# Mutating a helical minibinder against a CENP-V/GFA domain

A phenylalanine sits at the very end of the target chain, an aromatic ring on a terminal loop. It belongs to a CENP-V/GFA domain-containing protein from Aspergillaceae, of which this sequence may be one domain. The site combines that tail with the amino terminus, other loops, several strands and a short helix.

Target sequence: MSFFPTPTSERSTHQGSCHCGAVRFHFSLSPPLSEYPVVNCNCSICSKNGYLLVYPSLKDFTLESGDETIRTHQFGRHQAKHEFCGTCGSSCFIRLVGEDAPSIVAVNVRLLEECDLDKLNYKKVDGRSF

The binder has 73 residues in three helices, with the first helix supplying most of the starting interface.

Starting binder: GSEEERREAVRELERLFLELKVYVEISGEDEVAERALREMERSYRRFKRRGGRGARRVLRRFRRWYRRYFRLR

Here is the predicted structure of the unmutated complex.
């Protein structure tokens, strides 16, 4: 079981946007999204923001527009920037900071265009059991 | 062989360590999880300094901690 599945020879490409359209992005995944273990965590921040997460490599992610509209929430160790649209509030993605930060971005798949959320493979993570 | 088994254990250990780190950094303010991450970081650094010896023992400890804290299926 893994958040970070081993890449395969197949990829899928995805477009996403916040509700108001100011934040737009695209990324690709390997394995394709249909085979990707989408993380559904019940910790406080993930529950409140409605995160359903995939973790493309940073090289495979492009923010097309809305960088100036994005606002950031940080807490705890302040190594994760929880980014949301400052206009409509959509929880978009999480960027990791710091010298040891892996080169990935956590993307909320709720923002994907033309995506049937009911058909994805979910990996439930129980963060509240500590 | 046993070298292949060691390399597989190392890859799994590194993957699980990365998953824990990403989880802790994203979820934040969980002091228990943060302390566990620091313990695992120390364990992982010792493992690397020793040329990767004891991978299965470190992996067993890490899996136990991971299962206890995440309850993944």
């Amino acid at each position: 079981m893994s958040f970070f599945p081993t890449p395969t020879s197949e990829r899928s490409t995805h477009q996403g946007s916040c509700h108001c359209g100011a934040v737009r992005f695209h990324f690709s995944l390997s394995p394709p999204l249909s085979e990707y273990p989408v993380v559904n965590c019940n910790c406080s921040i993930c529950s409140k923001n409605g995160y359903l997460l995939v973790y493309p490599s940073l090289k495979d992610f492009t923010l097309e527009s809305g960088d100036e509209t994005i606002r950031t929430h940080q807490f705890g160790r302040h190594q994760a920037k929880h980014e949301f649209c400052g206009t409509c509030g959509s929880s978009c993605f999480i960027r990791l900071v710091g010298e040891d930060a892996p080169s990935i971005v956590a993307v909320n798949v709720r923002l994907l265009e033309e995506c049937d959320l009911d058909k994805l493979n979910y990996k439930k993570v129980d963060g509240r059991s500590f | 062989g046993s070298e292949e088994e060691r390399r597989e254990a190392v890859r799994e250990l590194e993957r699980l360590f990365l998953e824990l780190k990403v989880y802790v950094e994203i979820s934040g303010e969980d002091e228990v999880a943060e302390r566990a991450l620091r313990e695992m970081e120390r364990s992982y650094r010792r493992f690397k300094r020793r040329g990767g010896r004891g991978a299965r023992r470190v992996l067993r400890r890490f899996r136990r901690w991971y299962r206890r804290y995440f309850r993944l299926r």

All structures and effects described here come from computation, and none is measured experimentally. Each mutant is made from and compared with the incumbent, the best design so far. Mutations are always in the binder.

## Leucine 18 to histidine

Changing leucine 18 to histidine is predicted to diminish binding. The leucine, on the first helix, rests against target Phe4 and Pro102. A polar ring may suit these nonpolar neighbours less well, but the mutant cannot be placed reliably enough to tell. The starting design stays.

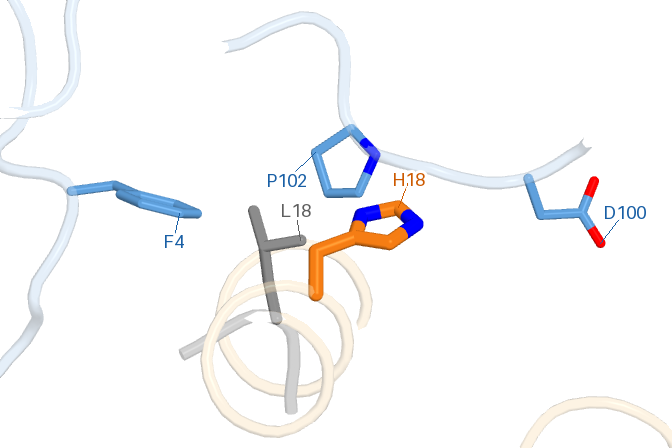
Leucine 18 to histidine, with the old side chain gray, the new one orange and target Phe4, Asp100 and Pro102 blue. Throughout, dashed lines are the polar contacts of just the one model drawn; the text counts only contacts that most of the models share.

## Glutamate 19 to glutamine, tyrosine 66 to phenylalanine, phenylalanine 70 to leucine

Predicted affinity falls with these three mutations, and none is kept. Binder Glu19 hydrogen-bonds to target Ser2 and the backbone of Phe3 and Phe4, whereas glutamine only touches Phe4. On the third helix, position 66 loses a glancing contact with target Phe3, and position 70 leaves target Val125. The lost hydrogen bonds are a plausible cause, though not an isolated one.

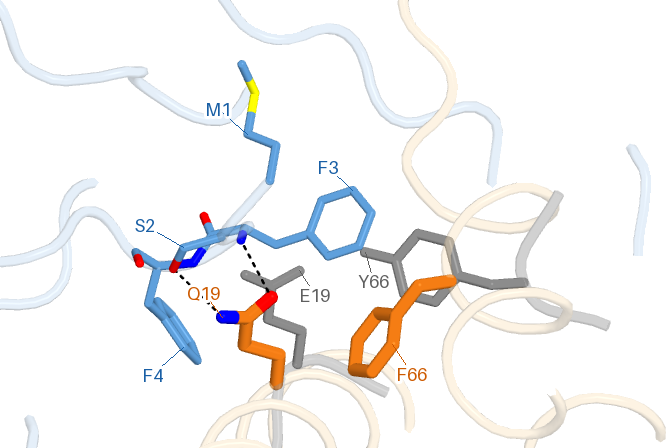
Glutamate 19 to glutamine and tyrosine 66 to phenylalanine, with target Met1 through Phe4.

## Glutamate 25 to leucine, arginine 63 to lysine, phenylalanine 70 to lysine

This combination is predicted to boost binding greatly and becomes the incumbent. On the first helix, Leu25 gives up a salt bridge to target Arg77 but still lies against Arg77 and Gln79. Binder Lys70 trades contact with target Val125 for hydrogen bonds to the backbone of Arg128 and Phe130, where oxygens can receive a lysine's amino group. Position 63 has no lasting contact before or after. The gain cannot be assigned to any one mutation.

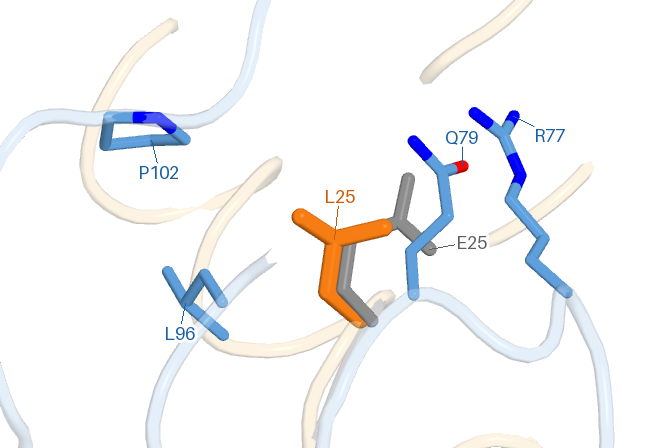
Glutamate 25 to leucine, with target Arg77, Gln79, Leu96 and Pro102.

## Lysine 21 to tyrosine, isoleucine 26 to phenylalanine, glutamate 34 to tyrosine

Together, these mutations are predicted to be strongly deleterious, so the incumbent stands. Position 21 stays against target Pro102 but loses its hydrogen bond to the Asp100 backbone. Binder Phe26 reaches beyond target Ile94 to Tyr55, Leu96 and Ala106, yet its backbone no longer bonds to target His82. On the second helix, position 34 loses a salt bridge to target Arg77. The extra nonpolar contact apparently cannot repay the polar losses.

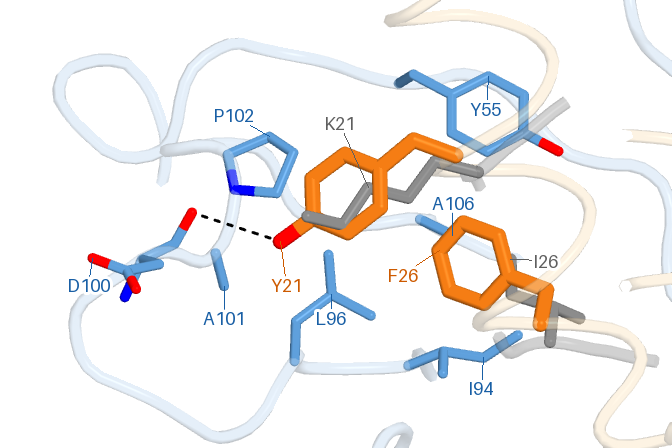
Isoleucine 26 to phenylalanine and lysine 21 to tyrosine, with target residues including Tyr55, Ile94, Asp100 and Pro102.

## Tyrosine 23 to leucine

With tyrosine 23 changed to leucine, predicted affinity falls and the mutant is set aside. The first-helix tyrosine spans target Cys41, Val125, Asp126, Gly127 and Phe130 and hydrogen-bonds to the Gly127 backbone. Leucine reaches only target Phe3 and Val125, suggesting a poorer hold on the tail in this design.

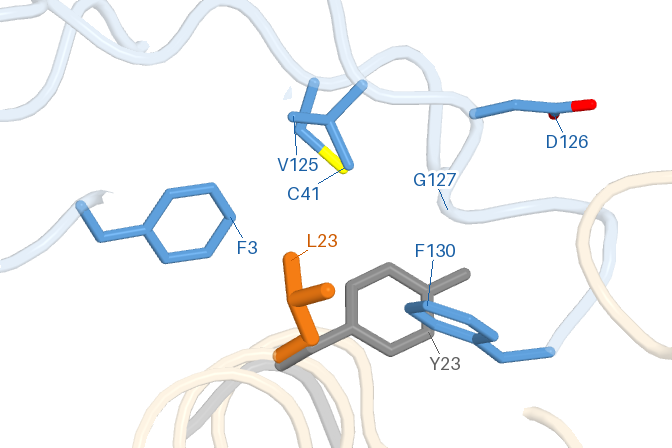
Tyrosine 23 to leucine, with target Phe3, Cys41, Val125, Asp126, Gly127 and Phe130.

## Glutamate 34 to leucine

Mutating glutamate 34 to leucine is predicted to be deleterious. Leucine still touches target Arg77 but cannot pair with its charge, and binder Glu41 also loses its salt bridge to that arginine. Charge pairing seems the more useful interaction here, and the glutamate stays.

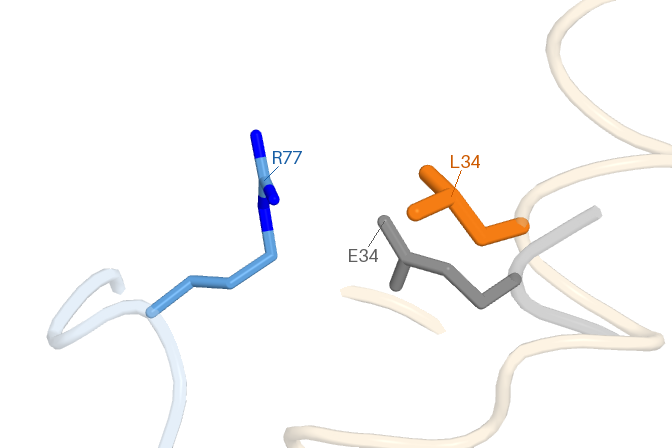
Glutamate 34 to leucine, with target Arg77.

## Glutamate 19 to lysine

Predicted affinity falls sharply on changing glutamate 19 to lysine, which is not kept. Lysine leans on target Phe3 and Phe130, but the hydrogen bonds to Ser2 and the Phe3 backbone disappear. A carboxylate accepts hydrogen bonds from hydroxyl and backbone NH groups, whereas charged lysine can only donate, which probably makes it a poor partner for this segment.

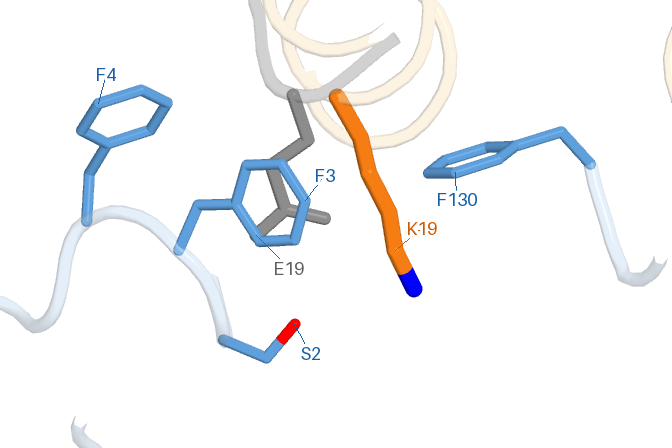
Glutamate 19 to lysine, with target Ser2, Phe3, Phe4 and Phe130.

## Tyrosine 66 to tryptophan

Enlarging tyrosine 66 to tryptophan is predicted to diminish binding, so tyrosine remains. In the incumbent it lies against target Gly127 and Phe130 and hydrogen-bonds to the Gly127 backbone. Tryptophan makes no persistent contact, perhaps because it is bulkier and lacks the hydroxyl.

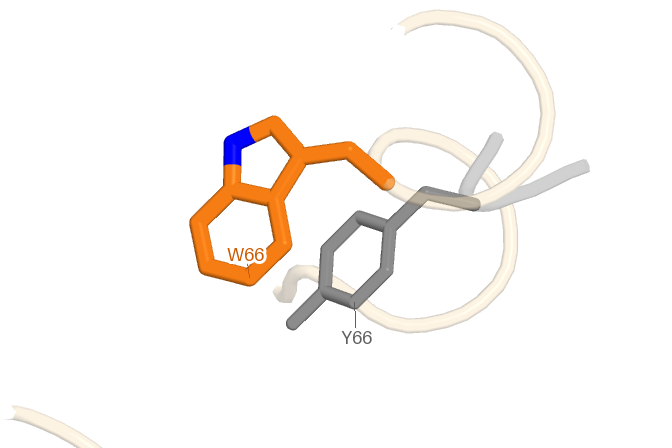
Tyrosine 66 to tryptophan, with the old binder overlaid on the new pose and no target residue near enough to draw.

## Leucine 37 to phenylalanine

The mutation of leucine 37 to phenylalanine is predicted to be deleterious and is dropped. This second-helix leucine only grazes target Arg77, and phenylalanine finds no stable partner, so direct contacts explain little. The loss of binder Glu41's salt bridge to that arginine suggests an indirect effect.

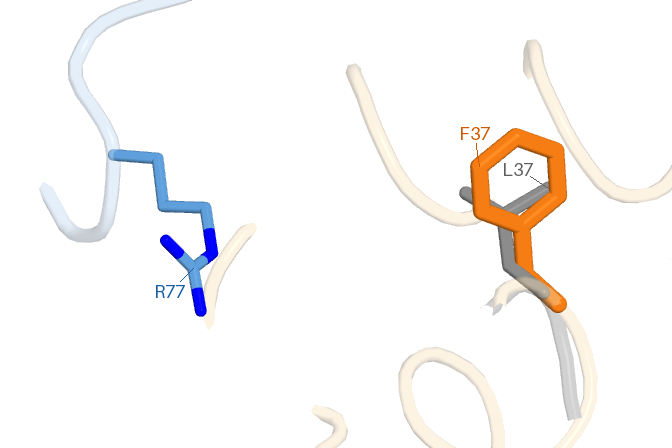
Leucine 37 to phenylalanine, with target Arg77.

## Glutamate 19 to tryptophan, glutamate 29 to phenylalanine, lysine 70 to glutamine

These mutations are predicted to diminish binding greatly, and the incumbent holds. Binder Trp19 meets target Phe3, Phe4, Val125 and Phe130 but makes none of glutamate's hydrogen bonds. Position 29, in a loop, moves from target Phe75 to Arg77, and position 70 loses its bonds to the target's tail. The whole binder also shifts, further obscuring each mutation's share.

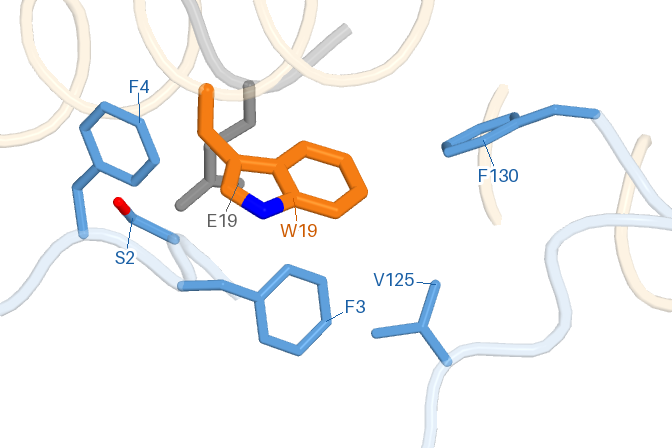
Glutamate 19 to tryptophan, with target Ser2, Phe3, Phe4, Val125 and Phe130.

## Lysine 70 to glutamate

When lysine 70 becomes glutamate, predicted affinity falls. The hydrogen bonds to the backbone of target Arg128 and Phe130 vanish with nothing lasting in their place, probably because a carboxylate cannot donate to backbone oxygens. Lysine is retained.

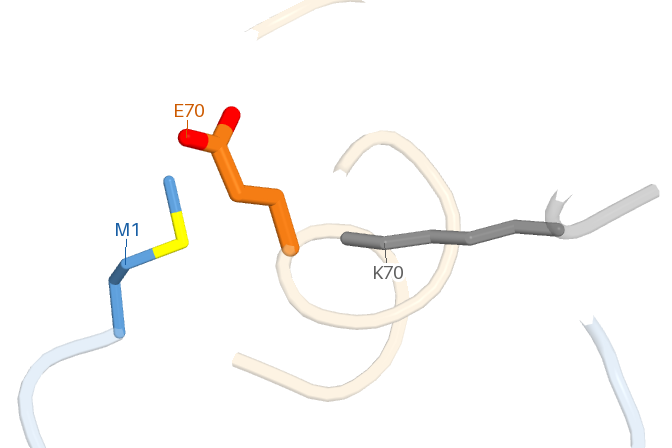
Lysine 70 to glutamate, with target Met1 and the old binder overlaid on the new pose.

## Lysine 21 to tyrosine

Alone, lysine 21 to tyrosine is predicted to be beneficial and gives a new incumbent. Lysine touches target Pro102 and bonds to the Asp100 backbone, while tyrosine lies along Asp100, Ala101 and Pro102 and bonds to the Ala101 backbone. A flat ring tipped with a hydroxyl seems to fit this loop, and binder Val22 and Leu25 also gain contact with target Leu96.

The earlier triple mutant containing Tyr21 therefore probably owes its result to its other mutations, or to the combination.

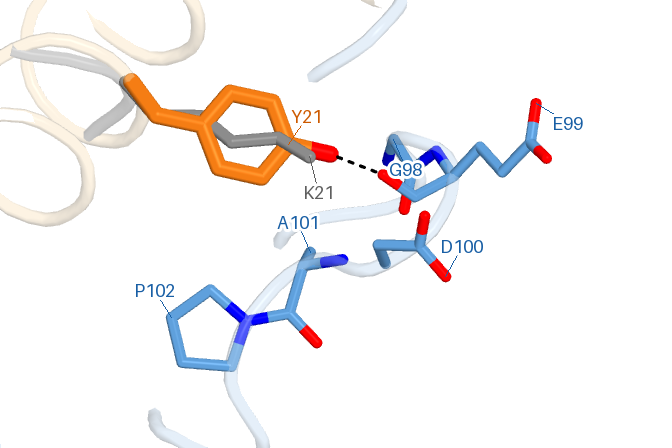
Lysine 21 to tyrosine, with target Gly98 through Pro102.

## Lysine 70 to arginine

Changing lysine 70 to arginine is predicted to be neutral, and lysine stays. In the current incumbent's model, position 70 has switched partners and bonds through its own backbone to target Arg77. Arginine preserves that bond, which may explain the tolerance, although it brings like charges close together.

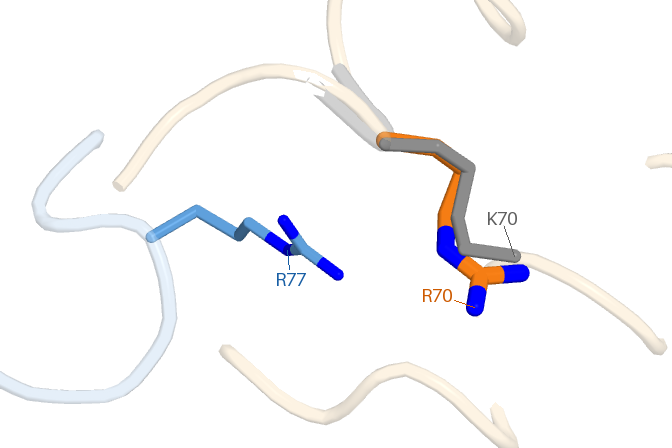
Lysine 70 to arginine, with target Arg77.

## Serine 27 to tyrosine

Predicted affinity falls steeply with serine 27 to tyrosine, and the mutant is discarded. The serine, late in the first helix, touches target Cys43. Tyrosine adds target Ile45 and Cys46, but binder Tyr23 loses target Cys41, Val125 and Gly127. The large ring appears to gain its contacts at a neighbour's expense.

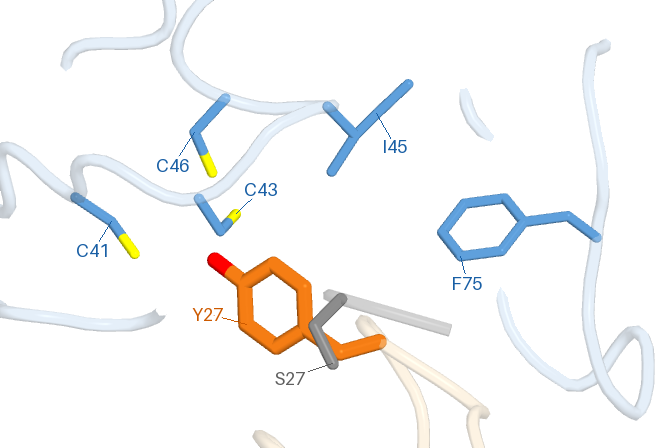
Serine 27 to tyrosine, with target Cys41, Cys43, Ile45, Cys46 and Phe75.

## Serine 27 to lysine

Serine 27 to lysine is predicted to diminish binding, leaving the incumbent unchanged. Lysine still touches target Cys43, but binder Tyr21 parts from target Asp100 and Ala101. Both larger replacements thus disturb contacts elsewhere on the helix, suggesting that this position suits a small residue.

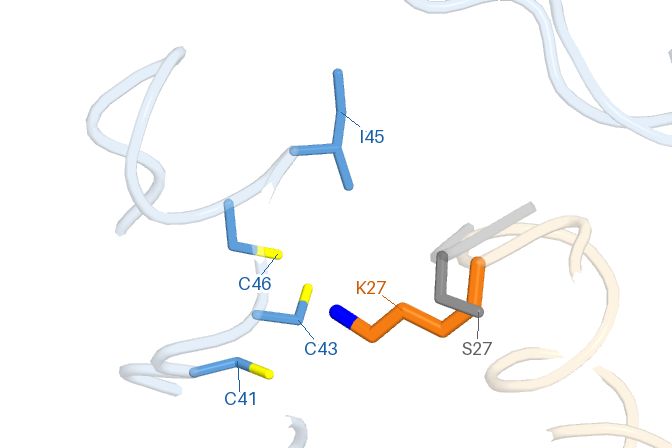
Serine 27 to lysine, with target Cys41, Cys43, Ile45 and Cys46.

## Tyrosine 23 to leucine, with tyrosine 21 present

Predicted affinity rises with tyrosine 23 to leucine, and this mutant becomes the incumbent. Leucine gives up target Phe3, Cys41 and Gly127, including the hydrogen bond, but keeps Val125 and, unlike before, Phe130. Binder Tyr21 gains a bond to the target Asp100 backbone, while binder Val22 and Val32 meet target Tyr55 and Phe130, respectively.

The two designs receiving this mutation differ only at position 21, yet respond oppositely. Tyr21 may seat the helix in a way that favors the smaller side chain.

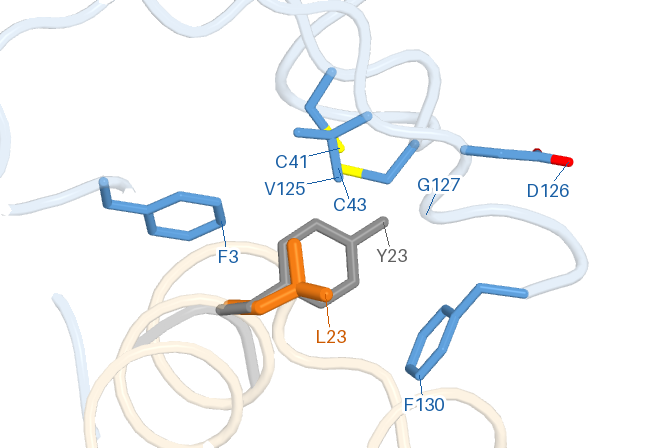
Tyrosine 23 to leucine, with target residues including Phe3, Cys41, Val125, Gly127 and Phe130.

## Valine 32 to isoleucine

Valine 32 to isoleucine leaves predicted affinity about the same and is not carried forward. Both second-helix side chains touch target Phe130. Isoleucine also reaches target Gly127, apparently to little effect.

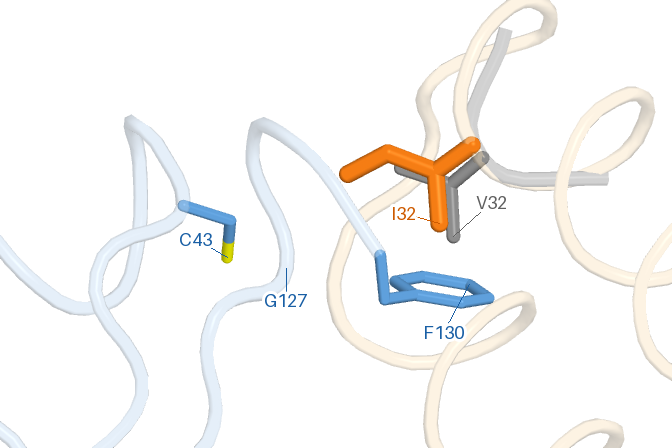
Valine 32 to isoleucine, with target Cys43, Gly127 and Phe130.

## Glutamate 19 to asparagine, isoleucine 26 to alanine, arginine 71 to tyrosine

This set is predicted to be strongly deleterious and is not adopted. Binder Asn19 bonds to the backbone of target Met1 and Phe3 but loses the hydrogen bond to Ser2. Binder Ala26 keeps its backbone bond to target His82 but no longer reaches Ile94. Position 71, on the third helix, only brushes target Arg77 either way. Shortening at 19 and 26 is the likely cause, but their effects cannot be separated.

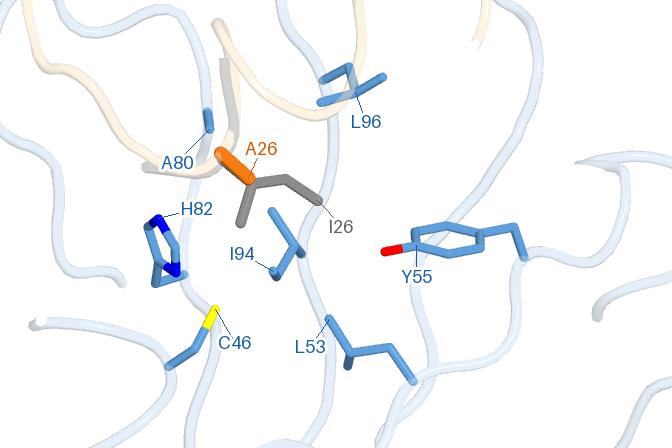
Isoleucine 26 to alanine, with target residues including Tyr55, His82, Ile94 and Leu96.

## The resulting design

The best design overall carries lysine 21 to tyrosine, tyrosine 23 to leucine, glutamate 25 to leucine, arginine 63 to lysine and phenylalanine 70 to lysine. Its predicted binding is far better than that of the start, and its interface is modelled with confidence.

Final binder: GSEEERREAVRELERLFLELYVLVLISGEDEVAERALREMERSYRRFKRRGGRGARRVLRRFKRWYRRYKRLR

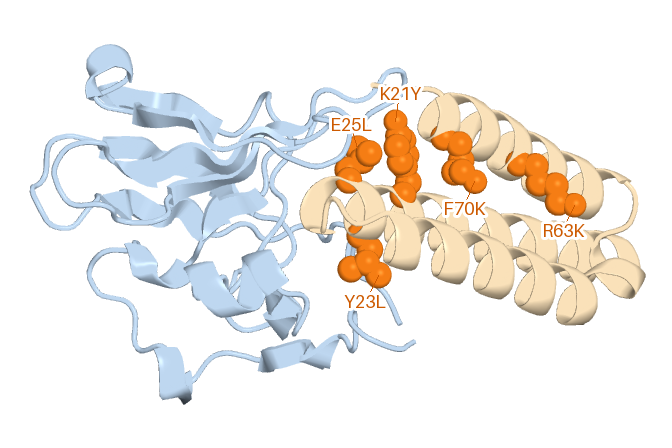
The final complex, with the target pale blue, the binder pale orange and side chains that differ from the start as orange spheres.

## What this target wants from a binder

The predictions favor a first helix that combines nonpolar contact with well-placed hydrogen bonds. They prefer glutamate at 19 for the target's amino terminus, leucine at 18 against target Phe4 and Pro102, and tyrosine at 21 along the target's Asp100 loop. With that tyrosine present, leucine is preferred at 23. Binder Val22, Leu25 and Ile26 cover target Tyr55, Leu96 and Ile94, respectively, though none is tested alone, and a small serine suits 27.

In the final model, the target's terminal Phe130 is surrounded by binder Leu20, Leu23, Val32, Arg35 and Glu39. Target Arg77 pairs with binder Asp30 and bonds to the binder backbone at 69, 70 and 72. Lysine or arginine serves about equally at 70, while comparisons in an earlier incumbent favor keeping binder Glu34, Leu37 and Tyr66.

The predictions argue against reversing the charge at 19 or 70, adding bulk at 27, and assuming that a larger ring with more contacts is an improvement. They also favor retesting a rejected mutation once a nearby position has changed.